# Nanobody variants against the Pseudomonas LexA repressor DNA-binding domain-containing protein

Target sequence: MQMQTKNELTPVQAETLAFIAEYRKKNGYSATVAEMAKAADVNGNAISGRITTMIKKGAITKTPGIARSIRPVLR

Starting nanobody, numbered sequentially along the chain: DVQLVESGGGLVQPGGSLRLSCAASGFTVNDYSMGWFRQAPGKEREFIGAIRRGSGSPYYAISERGRFTISRDNSKNTLYLQMNSLRPEDTAVYYCAARPRHVVYFRYPEFYDYWGQGTLVTVSS

All structures and binding outcomes described here are computed predictions, not measurements.

## The CDR3 stretch from Y105 to E110

Scoring Y108W suggests better binding to the target than the starting nanobody achieves. In the binder's CDR3 loop, Y108 rests against target F19 and Y23. Tryptophan keeps both partners and also reaches target E22, so its larger ring probably covers more of this helical surface. Elsewhere, binder F111 gains contact with E22, while binder V104 and Y105 lose backbone hydrogen bonds to target E15, and binder R107 loses its bond to the backbone of target K38. The Y108W variant becomes the working design.

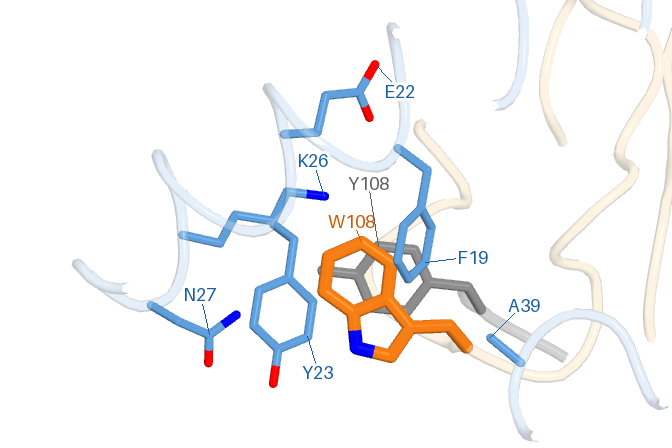
Y108W near target F19, E22 and Y23, with the old side chain in gray, the new one in orange and target residues in blue. In every panel, a dashed line is a polar contact in that particular model; the text goes by what most predictions agree on, which may be fewer bonds.

The model says R107Y greatly weakens the interface with the target. Binder R107 lies against target A39 and D41, with a hydrogen bond between its own backbone and that of A39. The tyrosine design cannot be placed reliably on the target, so its contacts are unknown. A rigid, uncharged ring may be a poor substitute for a flexible, positive chain beside the acidic D41.

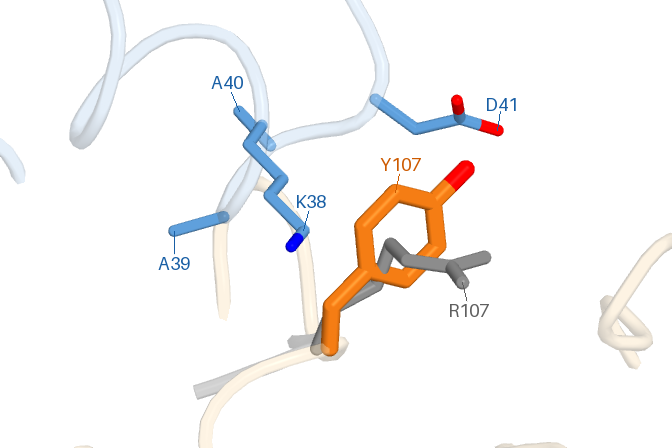
R107Y laid onto the earlier design's pose, beside target K38, A39, A40 and D41.

The W108L variant is predicted to be a much weaker binder than the working design. W108 spreads across target F19, E22 and Y23, whereas leucine yields no dependable model of the complex. Leucine is hydrophobic too, which suggests that this patch needs the broad, flat face that tyrosine and tryptophan share.

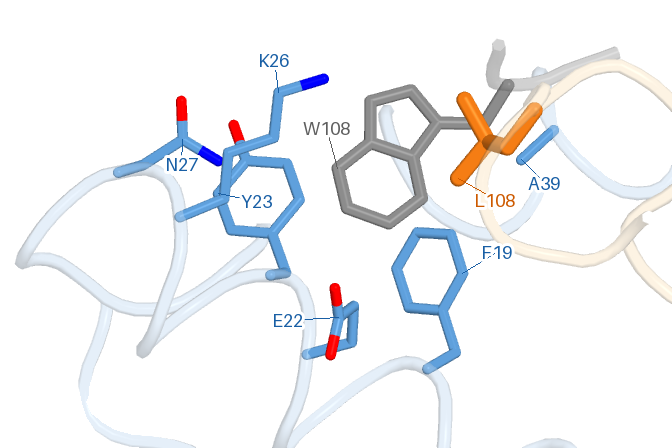
W108L with target F19, E22, Y23 and K26.

Scoring Y105V suggests far poorer binding. Binder Y105 nestles among target E15, T16, F19, M36, A39 and A40, and forms hydrogen bonds with target T16 and R50. With valine, no convincing bound arrangement emerges. Its short, branched side chain presumably cannot fill the same space, and it has no hydroxyl to offer the polar partners.

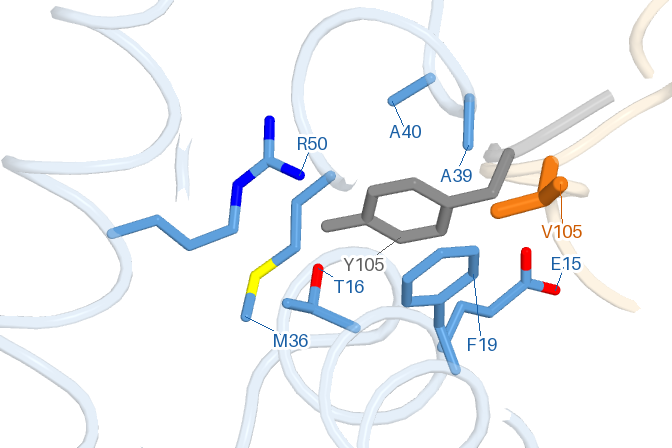
Y105V among target E15, T16, F19, M36 and R50.

According to the model, E110G strengthens the interface. In the working design, binder E110 leans against target K26. Glycine replaces that packing with a backbone hydrogen bond to the same lysine, and its flexibility may be what lets the loop present its main chain. Binder V104 loses touch with target V12, and binder F111 with target E22, but the net result is favorable. An opposite charge is therefore not always the best neighbor for a lysine. E110G joins Y108W in the working design.

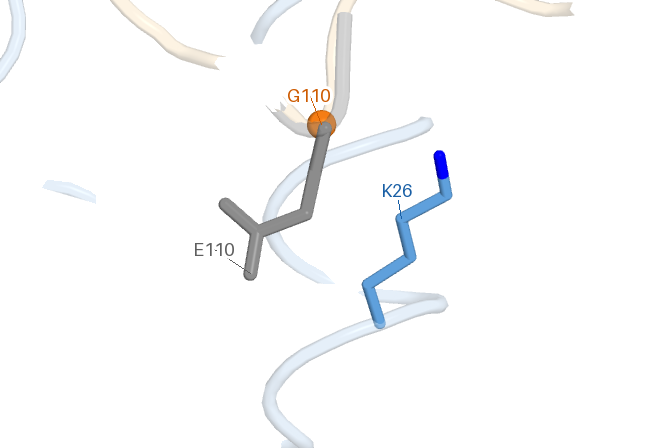
E110G next to target K26.

The R107M variant is predicted to bind about as well as the working design. Arginine at this stage touches target A39 and bonds to it backbone to backbone. Methionine preserves both interactions and adds contact with target D41. A long, flexible chain seems to be adequate here even without a charge. The working design keeps R107.

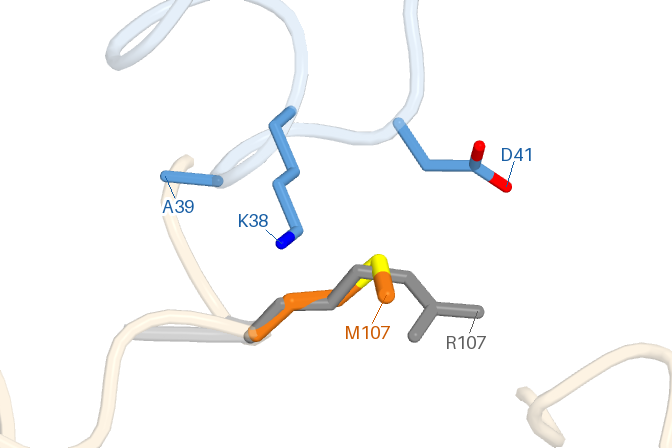
R107M beside target K38, A39 and D41.

Scoring Y105D points to much poorer binding. The binder's tyrosine ring sits against nonpolar target residues such as F19 and M36, while its side chain also bonds to T16 and R50. The aspartate design has no trustworthy placement. Although aspartate could in principle pair with target R50, it is short and would bring a negative charge into a partly hydrophobic site beside target E15, which is likely to be costly.

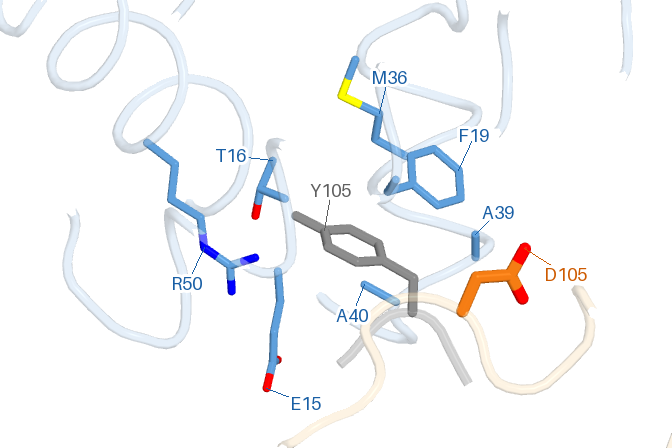
Y105D among target E15, T16, F19, M36 and R50.

The model says W108R severely weakens the interface. It finds no reliable pose once arginine replaces the indole lying over target F19, E22 and Y23. Any attraction to the acidic E22 appears too little to make up for the lost ring. Together with the leucine result, this suggests that the patch prefers an aromatic partner.

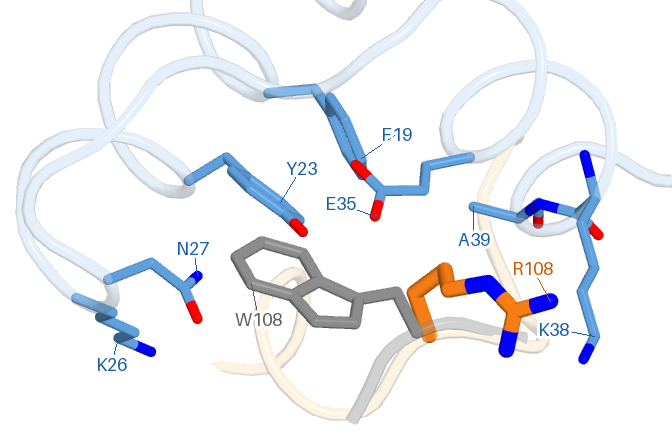
W108R laid onto the earlier design's pose, near target F19, Y23, K26 and E35.

The R107V variant is expected to be a weaker binder than the working design. Valine packs against target A39 and keeps the main-chain hydrogen bond, just as arginine does, so the contacts do not explain the decline. Since methionine is tolerated, lost charge alone is an unlikely cause. A short side chain that branches next to the backbone may suit this part of the loop less well.

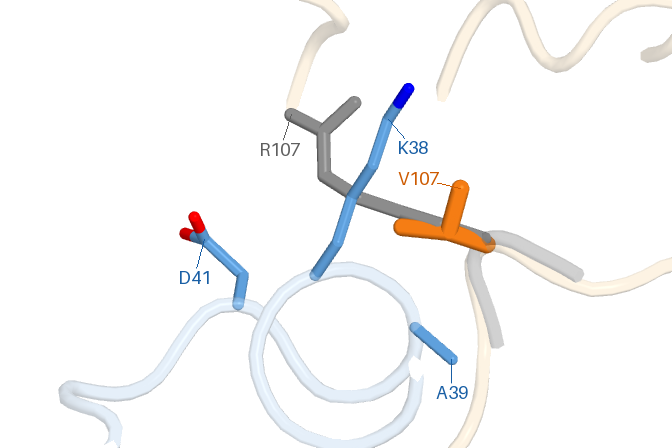
R107V beside target K38, A39 and D41.

## The flanks of CDR3 and target E15

Scoring Y112W suggests improved binding. Binder Y112, toward the end of CDR3, only grazes target K26, and tryptophan makes no consistent contact with the target at all. Direct contacts thus leave the gain unexplained, though the larger ring might help support the loop from within the nanobody. The mutation is kept, making the working design Y108W+E110G+Y112W.

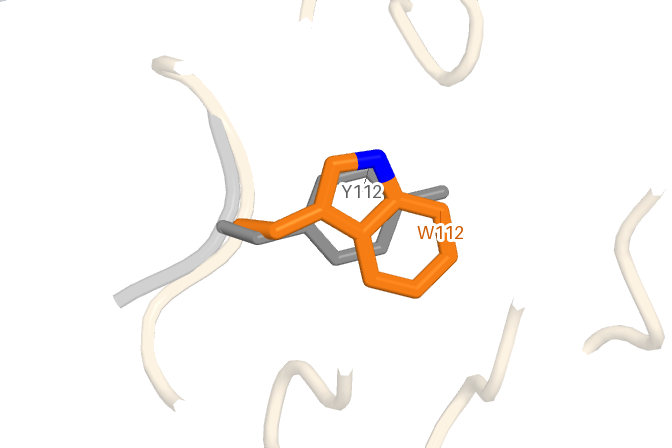
Y112W in the binder, with no target residue close enough to be drawn.

In the model, R99D weakens the interface. Binder R99, near the start of CDR3, forms a salt bridge with target E15. Aspartate is shorter, carries the same charge as E15 and has no lasting contact with the target. The backbones of binder V103 and V104 pick up hydrogen bonds to E15, but these apparently do not compensate for the lost ion pair.

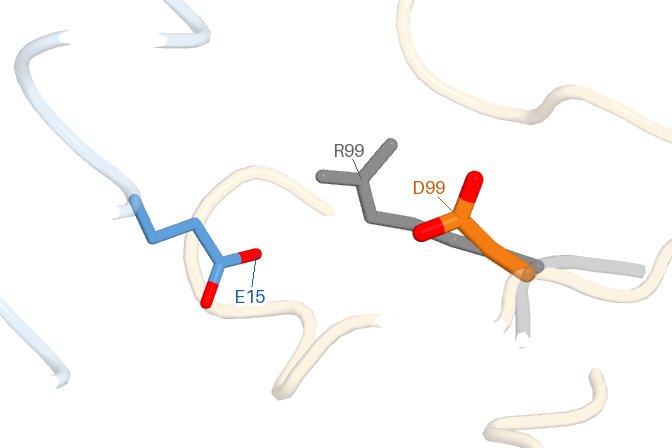
R99D with target E15.

The V104I variant is essentially no different from the working design in predicted binding. V104, in the binder's CDR3, touches target E15, and the extra carbon of isoleucine extends that contact to target V12. There seems to be room for a somewhat larger hydrophobic group but little reward for it, so valine stays.

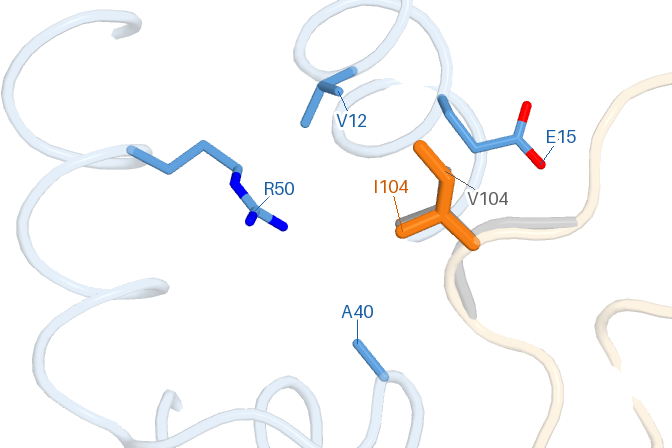
V104I near target V12, E15, A40 and R50.

## Across the target's helices and the D41 loop

Scoring R107V+W108Y suggests far poorer binding. At binder position 107, valine retains the backbone bond and packing with target A39 but gives up the contact that arginine now makes with target D41. At 108, tyrosine still covers target F19 and Y23 but does not reach E22 and K26 as tryptophan does. Each substitute fares worse than the current residue in an earlier single-mutation comparison, so both plausibly contribute, although this design cannot apportion the loss.

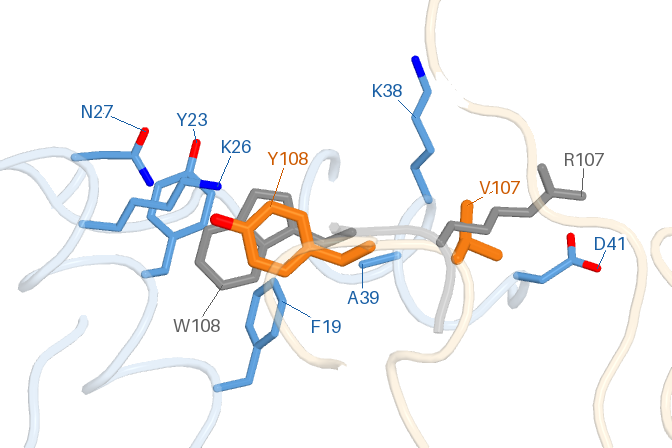
R107V+W108Y with target F19, Y23, K26, A39 and D41.

The model says R99K weakens the interface with the target. Lysine keeps the positive charge, yet it only brushes target E15, where arginine forms a salt bridge. Binder V104 gains a backbone hydrogen bond to E15 without rescuing the design. With aspartate also unfavorable, the likely requirement is arginine's combination of charge, reach and a broad hydrogen-bonding tip.

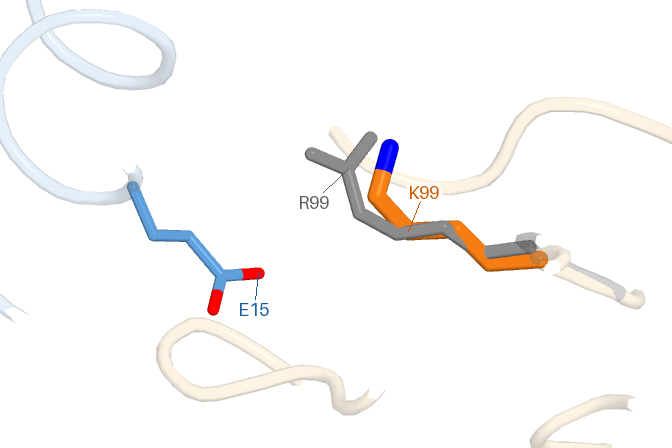
R99K with target E15.

The Y105Q variant is computed to be a far weaker binder than the working design. Glutamine keeps the hydrogen bond to target R50 and the contact with A40, and adds a backbone bond to E15. It loses tyrosine's bond to target T16 and its packing against E15, T16, F19, M36 and A39.

The nanobody also shifts on the target. Binder R99 trades its salt bridge with target E15 for one with E22, which binder R101 also engages. Binder F106 moves onto target F19, leaving D41 and its backbone bond with A39. Taken with the valine and aspartate results, this suggests that the tyrosine ring anchors the loop, a job that hydrogen bonding alone cannot do.

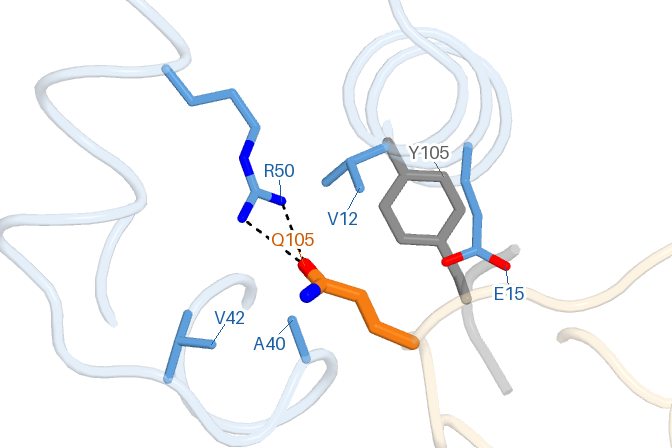
Y105Q with the old binder laid onto the new pose, near target V12, E15, A40 and R50.

Scoring V103I+R107K suggests better binding to the target. Binder position 103, in CDR3, only skims target E15 whether it holds valine or isoleucine. At 107, lysine keeps arginine's backbone bond to target A39 and its packing against A39 and D41, and adds a salt bridge with D41. Binder V104 also regains contact with target V12 and a backbone hydrogen bond to E15. The salt bridge is an appealing explanation, but neither mutation is tested alone, so the gain belongs to the pair. Both enter the working design.

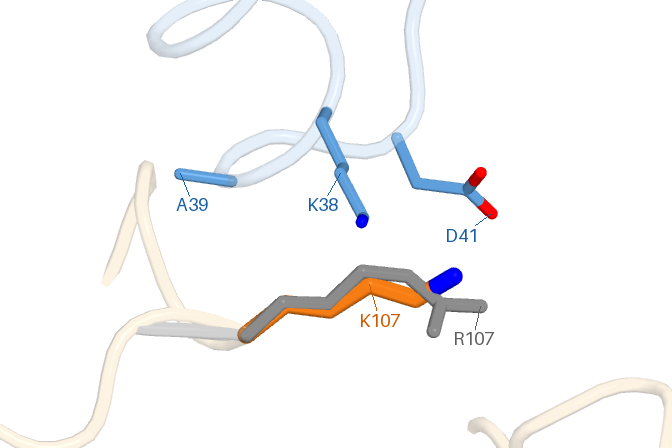
R107K, from the V103I+R107K design, beside target K38, A39 and D41.

The model says Y59W+F111K sharply weakens the interface. Beforehand, Y59 in the binder's CDR2 forms a hydrogen bond with target D41, and F111 in CDR3 lies against target E15, A18 and F19. The double mutant cannot be positioned with any confidence. Tryptophan removes the hydroxyl at 59, while lysine puts a charge where a ring meets a largely nonpolar patch. Either change or both could be responsible, and neither is kept.

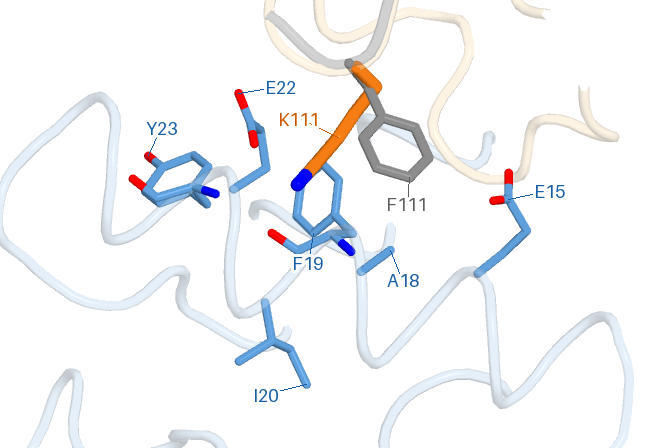
F111K, from the Y59W+F111K design, laid onto the earlier design's pose near target E15, A18, F19 and E22.

## The whole interface

The best design overall is V103I+R107K+Y108W+E110G+Y112W. It is predicted to bind far better than the starting nanobody, and its interface is modelled with confidence.

Final sequence: DVQLVESGGGLVQPGGSLRLSCAASGFTVNDYSMGWFRQAPGKEREFIGAIRRGSGSPYYAISERGRFTISRDNSKNTLYLQMNSLRPEDTAVYYCAARPRHIVYFKWPGFWDYWGQGTLVTVSS

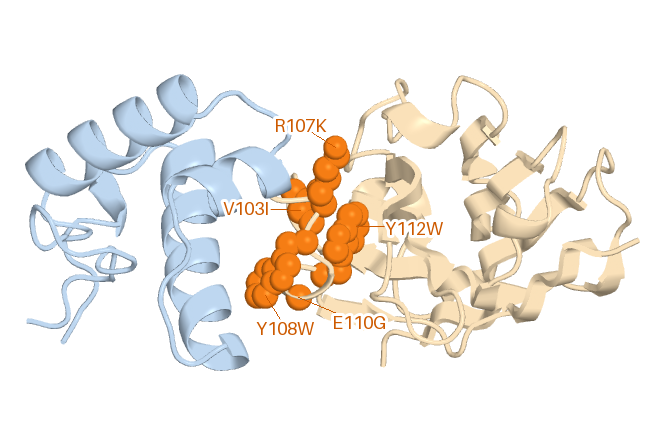
The whole final complex, with the target in pale blue, the binder in pale orange and the side chains that differ from the start as orange spheres.

The predictions favor a binder whose CDR3 lays aromatic side chains against the target's helices, particularly around target F19. Tyrosine at binder position 105 combines broad packing with hydrogen bonds to target T16 and R50. At 108, tryptophan is preferred to tyrosine and spans target F19, E22, Y23 and K26. Binder F111 covers target E15, A18 and F19, and binder F106 meets A40 and D41, though neither is varied alone.

Around these rings, the models favor arginine at binder position 99 to pair with target E15. They retain the backbone bonds from binder positions 106 and 107 to target A39, along with the hydrogen bond from binder Y59 to target D41. Position 107 suits a long, flexible side chain: arginine and methionine are comparable, and lysine is favored when introduced with I103. Glycine is preferred to glutamate at 110 and tryptophan to tyrosine at 112, while 104 accepts valine or isoleucine.

The predictions argue against small or polar replacements for Y105, nonaromatic residues at 108, valine or tyrosine at 107, aspartate or even lysine at 99, and the Y59W+F111K pair.